User: The target is an L,D-TPase catalytic domain-containing protein.

Target sequence: MNPIPQRKIIIRRSSRQLELYDGNRLLASYPCAVGKNATPTPIGSYAVATKIMNPGGAFGSRWLGLSLPDYGIHGTNKPSSIGTQASLGCIRMHNHQVEALYNQVGVGTPVIITE

Starting nanobody: QVQLQESGGGLVQAGGSLRLSCAASGRTYGIFFKGWYRQAPGKEREFVATIIAAEGINYADSVKGRFTISRDNAKNTVYLQMNSLKPEDTAVYYCAAGTIRSFNFEEVGESDFDYWGQGTQVTVSS

Predicted structure:
């Protein structure tokens, strides 16, 4: 019997870092962009709801949609925005890093957005 | 399974403003993009504006700088603020919504929208 991975994503708005965990063990930390002050990324507990390869344009190479409608973790065609408060609330990642994340999480993976 | 209802249309003098609303109800889970199209008498329906997730906004060239699309996710509502209205803006305005697809949205035509409202008339008089 294969164990089910206990993976979760924690997004820290204040440091603009996306952290991937397996249980309590940090597997990776990636820089990200978050929402502007006027359109902040909403703090809360969500889950990955959808996964799309190659959405293109502003969404770059991958889309991981959250259980919160209209919000997702995605790639970008504006990599210089990574590490800043640049979006309308979505979480931007470098394309190669969101590709790695995409391969390590599934629909239902918890996504916690905090400071 | 998604129902879209436009409101806010009417008669306005040139130079005036109107704000259209599009309320979504039903199974709105998975809606990725929302937009506005319009159709003047005797013309084909044309693109006005889209908002794609919490990330992207696009406008037709004819409305840039005058129209603003926005959303209120708590109300499942998208808005079109129309300023500096011209007689050429007279049309039935339709709200549209679509689900996430593996494609480049920047070349999306109206056939890529899955749900459409009934339309609201906007009439701009001189």
């Amino acid at each position: 019997m294969n164990p089910i991975p206990q993976r979760k994503i924690i997004i820290r708005r204040s440091s603009r870092q996306l952290e991937l965990y397996d249980g309590n063990r940090l597997l990776a930390s990636y820089p990200c962009a978050v929402g502007k002050n006027a359109t902040p990324t909403p703090i809360g507990s969500y889950a990955v709801a959808t996964k799309i390869m190659n959405p293109g344009g502003a969404f770059g190479s991958r889309w991981l949609g959250l259980s919160l409608p209209d919000y997702g973790i995605h790639g970008t065609n504006k990599p210089s925005s990574i590490g800043t408060q640049a979006s309308l609330g979505c979480i931007r990642m470098h394309n190669h890093q969101v590709e790695a994340l995409y391969n390590q999480v599934g629909v239902g993976t918890p996504v916690i957005i905090t400071e | 399974q998604v129902q879209l209802q436009e409101s806010g249309g009417g008669l306005v003098q040139a130079g005036g403003s109107l704000r259209l609303s599009c309320a979504a109800s039903g199974r709105t889970y998975g809606i990725f993009f929302k937009g506005w199209y319009r159709q003047a008498p005797g013309k084909e329906r044309e693109f006005v504006a889209t908002i794609i997730a919490a990330e992207g906004i696009n406008y037709a060239d004819s409305v840039k700088g005058r129209f603003t699309i926005s959303r209120d996710n708590a109300k499942n509502t998208v808005y079109l603020q129309m300023n500096s209205l011209k007689p050429e803006d007279t049309a039935v305005y339709y709200c549209a919504a679509g689900t996430i697809r593996s494609f480049n949205f920047e070349e999306v035509g109206e056939s890529d929208f899955d749900y459409w409202g009934q339309g609201t008339q906007v009439t701009v008089s001189s």

Reply: All structures and changes in binding discussed here come from prediction, not measurement.

User: Numbering each chain sequentially, what does the binder edit Tyr29 to Phe do?

Reply: Tyr29, in CDR1, only grazes the target's Ala49. The candidate scores above the start and becomes the running best. Phe29 makes no steady target contact, but the binder's Phe105 now rests against target Ile52 and Trp63, while its Ala54 loses a backbone hydrogen bond to target Leu88. Removing the hydroxyl may help indirectly, by letting the loops settle differently.

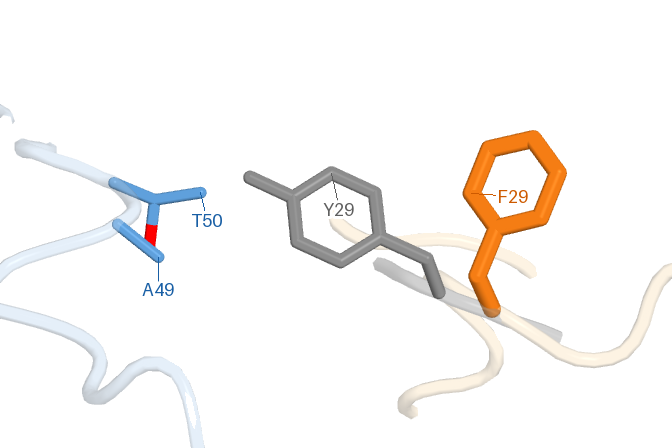
Tyr29 to Phe near target Ala49 and Thr50, with the old side chain gray, the new one orange and target residues blue. Each close-up shows one of several predicted models, with close polar atoms joined by dashes; only those that persist from model to model count as bonds in the text.

User: What about Ala54 to Phe?

Reply: Ala54, in CDR2, sits against the target's Tyr71 and Gly89 and forms a backbone hydrogen bond with its Asp70. This candidate scores far below the running best, so alanine stays. No reliable pose emerges, perhaps because a rigid ring cannot fit where the two backbones come so close.

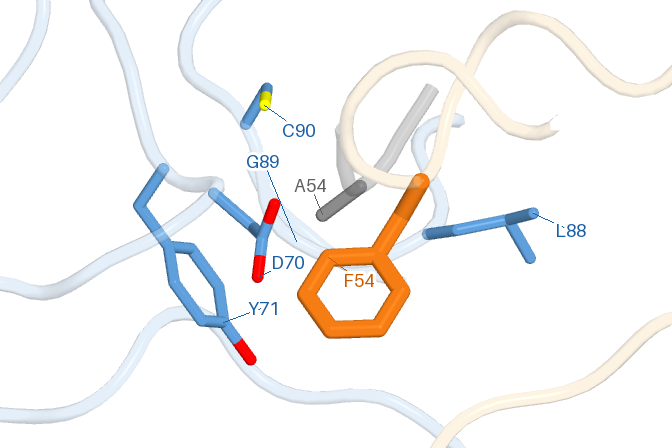
Ala54 to Phe, with target Asp70, Tyr71, Leu88, Gly89 and Cys90.

User: And Gly56 to Trp?

Reply: Gly56, also in CDR2, just brushes the target's Phe59. The edit is expected to enhance affinity greatly, and it joins Phe29 in the running best. Trp56 lies against target Ala58 and Phe59, and the binder's Ala54 regains its packing and backbone hydrogen bond with target Leu88. The broad indole ring probably covers a nonpolar patch that glycine leaves open, and it may steady the loop too.

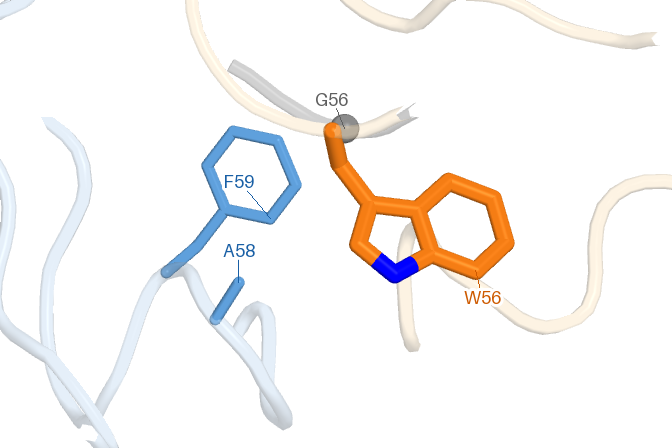
Gly56 to Trp beside target Ala58 and Phe59.

User: How does Glu55 to Leu fare?

Reply: Glu55, in CDR2, forms a salt bridge with the target's Arg92, hydrogen bonds to its His74, and touches its Phe59, His74 and Cys90. Leucine scores far below the running best and is dropped. The binder cannot be placed with confidence. Leucine has similar bulk but no carboxylate, so the missing polar partnerships are the likely cause.

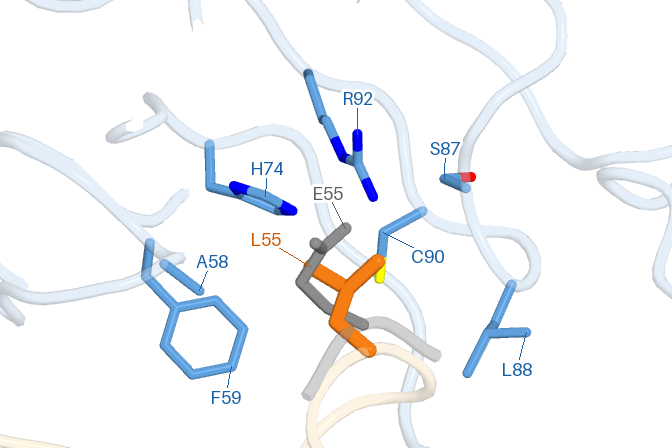
Glu55 to Leu among target residues including Phe59, His74 and Arg92.

User: What happens with Ala53 to Ser?

Reply: Ala53, in CDR2, nestles against the target's Trp63 and Asp70. Serine is expected to reduce affinity sharply, so the running best stands. There is no dependable pose to inspect. Serine adds only a hydroxyl, but burying a polar group without a good partner can be costly, which may be the trouble here.

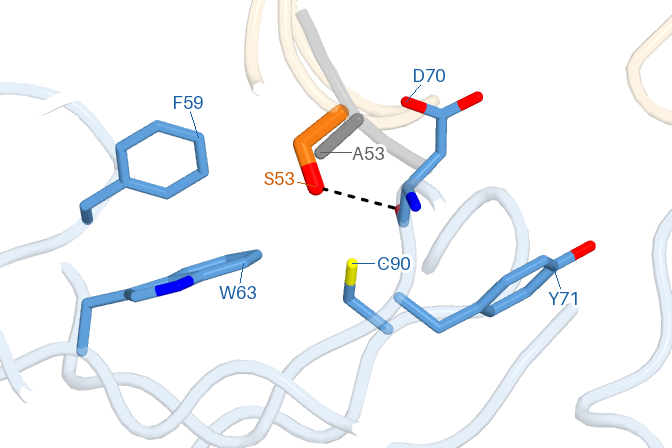
Ala53 to Ser, with target Phe59, Trp63, Asp70, Tyr71 and Cys90.

User: What does Phe105 to Ile do?

Reply: Phe105, in CDR3, contacts the target's Ile52, Pro55, Phe59 and Trp63, and shares a backbone hydrogen bond with that proline. The candidate scores far below the running best and is set aside. Ile105 keeps only the packing with Pro55 and Phe59, and the binder's Ile100 also loses target Trp63. New contacts elsewhere, such as binder Phe103 with target Ile52, apparently fail to compensate. A shorter, branched side chain probably cannot span this patch as a flat ring does.

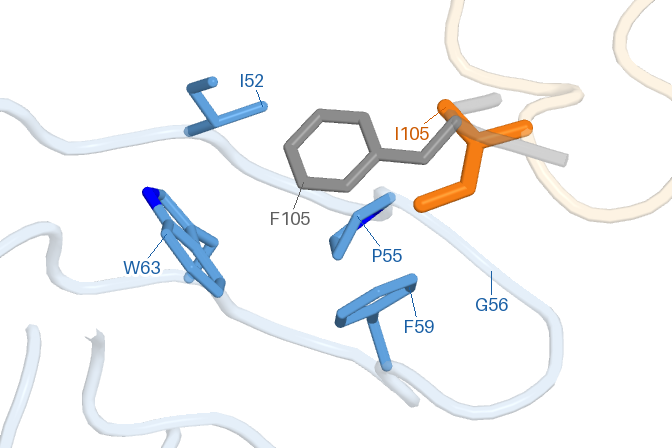
Phe105 to Ile, with target Ile52, Pro55, Gly56, Phe59 and Trp63.

User: And Phe103 to Asp, in the same loop?

Reply: Phe103 makes only glancing contact with the target's Pro55. Aspartate scores below the running best, so phenylalanine stays. Asp103 skims target Asn54 and Pro55, and a few contacts shift elsewhere, with binder Ala53 trading target Asp70 for Phe59. These contacts do not clearly explain the loss.

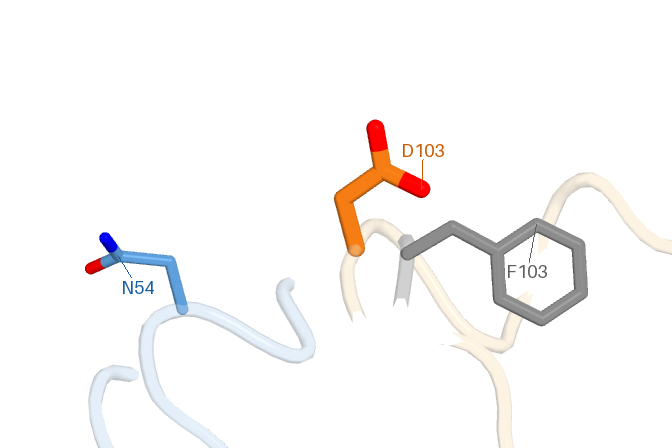
Phe103 to Asp near target Asn54.

User: How about Ala53 to Pro?

Reply: Ala53 rests on the target's Trp63 and Asp70. With proline there, the candidate scores far below the running best and is not kept. The prediction settles on no trustworthy arrangement. Proline restricts the backbone and removes its amide hydrogen, either of which could distort this closely fitted stretch of CDR2.

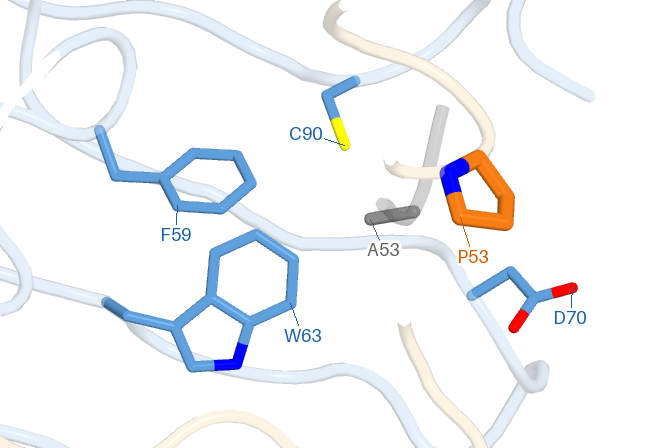
Ala53 to Pro, with target Phe59, Trp63, Asp70 and Cys90.

User: What comes of Glu55 to Ala?

Reply: Glu55 reaches the target's His74 and Arg92 with its carboxylate and lies along target Phe59 and Cys90. The edit is expected to reduce affinity greatly, and glutamate remains. The bound position is too uncertain to describe. As with leucine, losing the acidic group is a plausible cause, and alanine offers less packing surface as well.

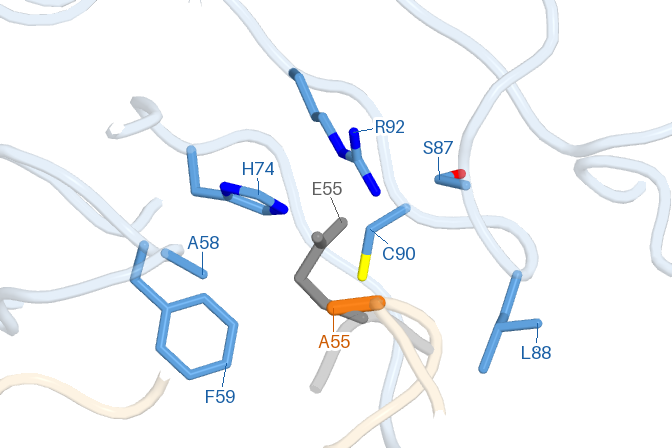
Glu55 to Ala, with target residues including Phe59, His74, Cys90 and Arg92.

User: What about Ala54 to Met?

Reply: In the running best, Ala54 makes backbone hydrogen bonds with the target's Asp70, Leu88, Gly89 and Cys90, and also touches its Tyr71. Methionine scores about level with it, so the edit is not carried forward. Met54 keeps all those bonds and lies against target Asp70, Tyr71, Leu88 and Gly89. Binder Asn104 gains backbone bonds to target Asn54 and Pro55, while binder Arg71 loses its hydrogen bond to target Tyr71. A flexible, unbranched chain can probably find room without parting the backbones.

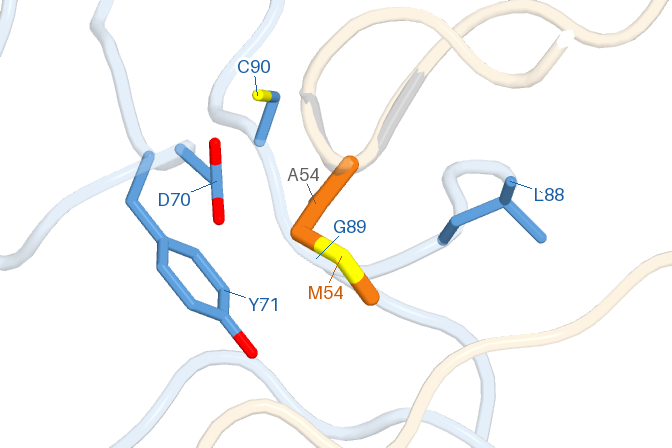
Ala54 to Met beside target Asp70, Tyr71, Leu88, Gly89 and Cys90.

User: And Ala54 to Leu?

Reply: Ala54 again starts with its backbone bonded to the target's Asp70 and Leu88 through Cys90. This candidate scores far below the running best and is discarded. Leu54 touches target Asp70, Tyr71 and Leu88, but those backbone bonds all vanish. Binder Trp56 also loses target Ala58, and binder Ile57 loses target Leu88. Since methionine is similar in size, leucine's branching is probably what holds the loop away.

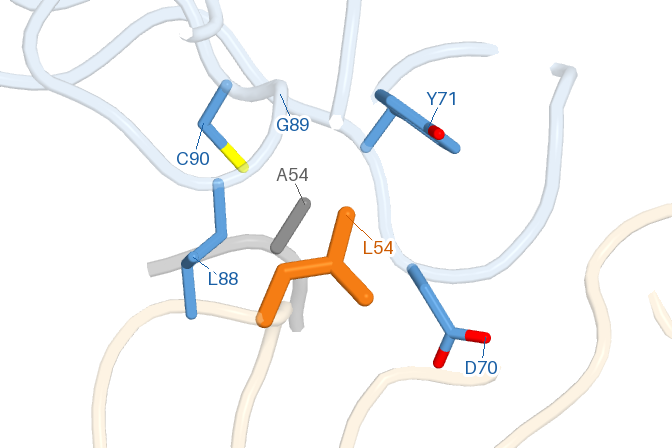
Ala54 to Leu, with target Asp70, Tyr71, Leu88, Gly89 and Cys90.

User: How does Phe105 to Tyr compare?

Reply: Phe105 covers the target's Ile52, Pro55, Phe59 and Trp63. Tyrosine is expected to reduce affinity, leaving the running best unchanged. Tyr105 touches only Pro55, without the backbone bond, while binder Trp56 loses target Phe59 and binder Glu106 loses target Gly57. The hydroxyl seems to suit this nonpolar patch poorly and may displace the ring.

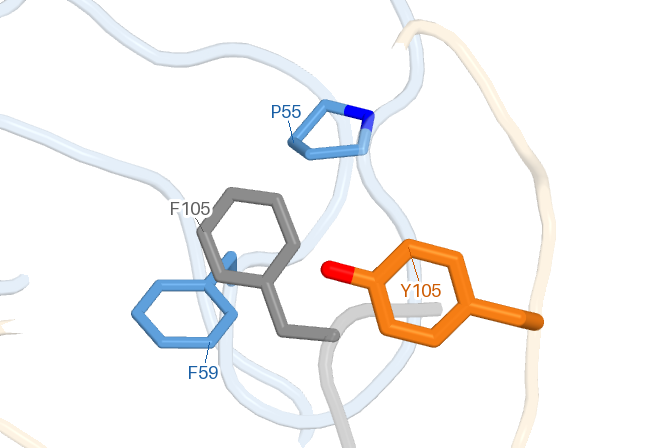
Phe105 to Tyr near target Pro55 and Phe59, with the old binder laid onto the new pose.

User: What does Glu55 to Asp do?

Reply: Glu55 pairs with the target's Arg92 and hydrogen bonds to its His74. Aspartate scores below the running best and is not adopted. Asp55 preserves both interactions, still touches target Phe59 and Cys90, and adds contact with target Ser87. Keeping the charge probably explains why the loss is milder than with leucine or alanine. The shorter chain may reach its partners with poorer geometry, though the contacts alone do not show this.

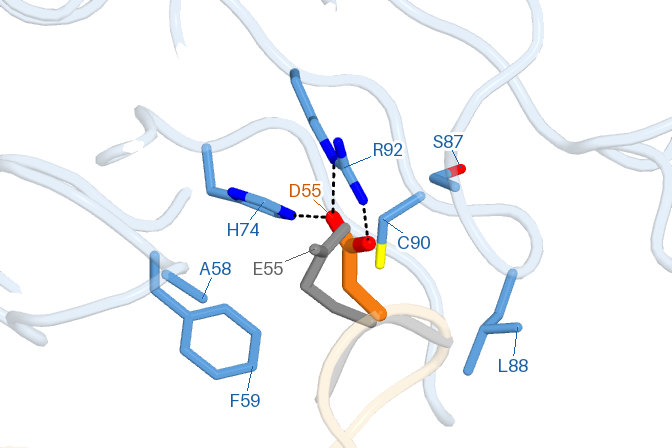
Glu55 to Asp, with target residues including His74, Ser87 and Arg92.

User: What happens with Ala53 to Lys?

Reply: Ala53 sits next to the target's Trp63 and acidic Asp70. The candidate scores far below the running best, so alanine is retained. Lys53 forms a salt bridge with Asp70 and touches target Phe59 and Trp63, but the pose shifts. The binder's Ala54, Trp56 and Ile100 lose their packing with the target's Leu88, Phe59 and Trp63, respectively. Making room for lysine apparently costs more than the salt bridge returns.

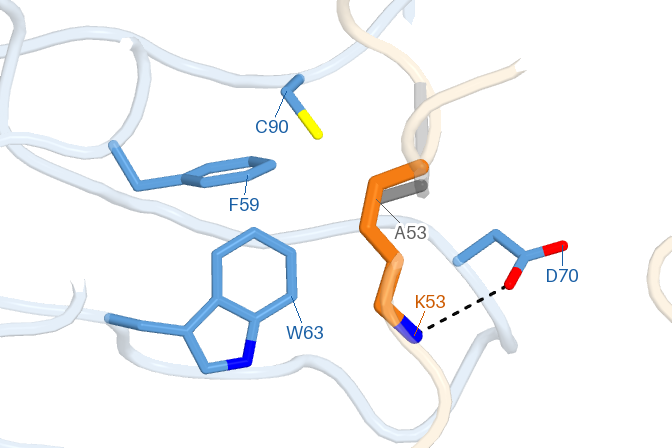
Ala53 to Lys beside target Phe59, Trp63, Asp70 and Cys90.

User: And Glu55 to Phe?

Reply: Glu55 lies against the target's Phe59 while engaging its His74 and Arg92. Phenylalanine is expected to reduce affinity steeply and is left out. No convincing complex is predicted. An aromatic ring could in principle stack with such neighbors, but here it seems unable to replace the carboxylate.

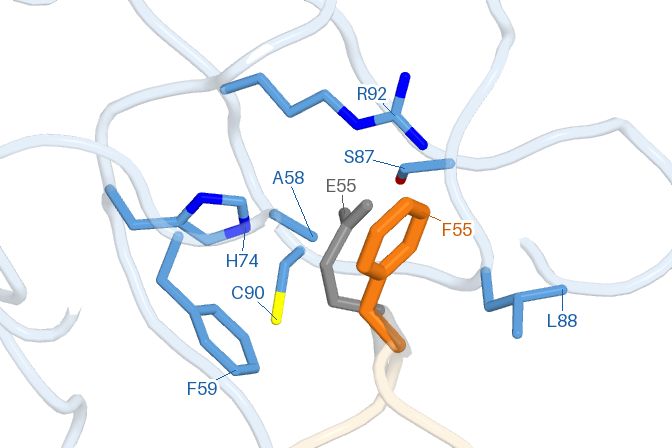
Glu55 to Phe among target residues including Phe59, His74 and Arg92.

User: How about Ala53 to Asp?

Reply: Ala53 is tucked against the target's Trp63 and Asp70. Aspartate scores far below the running best, which stays as it is. Its placement is unreliable, so no new contacts can be named. Crowding a larger, charged group into this spot is probably unfavorable, and repulsion from Asp70 could add to the cost.

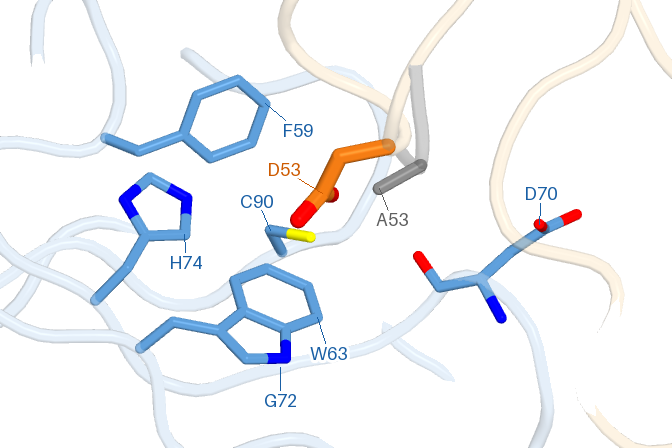
Ala53 to Asp laid onto the earlier design's pose, with target residues including Phe59, Trp63 and Asp70.

User: What does Phe29 to Val do?

Reply: Phe29, in CDR1, only brushes the target's Pro69 in the running best. Valine is expected to leave affinity about unchanged, so phenylalanine stays. Val29 grazes target Ala49 and Ser67, while binder Asn73 gains contact with target Tyr71 and binder Ile100 loses target Trp63. This peripheral position does not appear to need a ring.

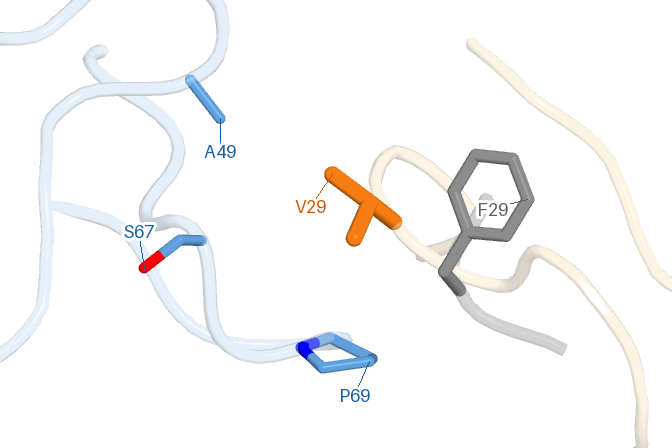
Phe29 to Val near target Ala49, Ser67 and Pro69.

User: Which candidate ranks highest overall?

Reply: The one carrying Tyr29 to Phe and Gly56 to Trp. It scores far above the start, and its interface is predicted with confidence.

Its sequence: QVQLQESGGGLVQAGGSLRLSCAASGRTFGIFFKGWYRQAPGKEREFVATIIAAEWINYADSVKGRFTISRDNAKNTVYLQMNSLKPEDTAVYYCAAGTIRSFNFEEVGESDFDYWGQGTQVTVSS

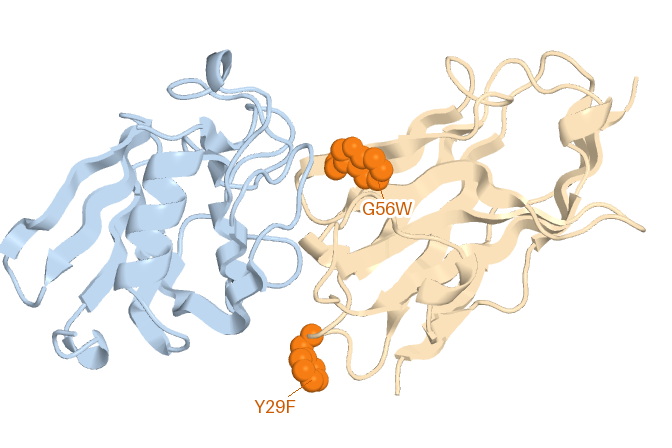
The whole final complex, with the target pale blue, the binder pale orange and side chains that differ from the start as orange spheres.

User: What does this target want from a binder?

Reply: The predictions favor a closely fitted CDR2. They prefer alanine at binder position 53, against target Trp63 and Asp70, over serine, proline or the charged residues tried. Position 54 needs to preserve backbone bonds with target Asp70 and Leu88 through Cys90, as alanine and methionine do. Position 55 calls for an acid facing target His74 and Arg92, preferably glutamate.

They also favor aromatic cover for the target's nonpolar surface: binder Trp56 over target Ala58 and Phe59, and binder Phe105 across target Ile52, Pro55, Phe59 and Trp63. At the binder's edge, phenylalanine or valine suits position 29, and phenylalanine is preferred to aspartate at 103. The main things to avoid, by these predictions, are added bulk or polarity at 53, leucine or a rigid ring at 54, loss of the charge at 55, and a shorter or hydroxyl-bearing side chain at 105.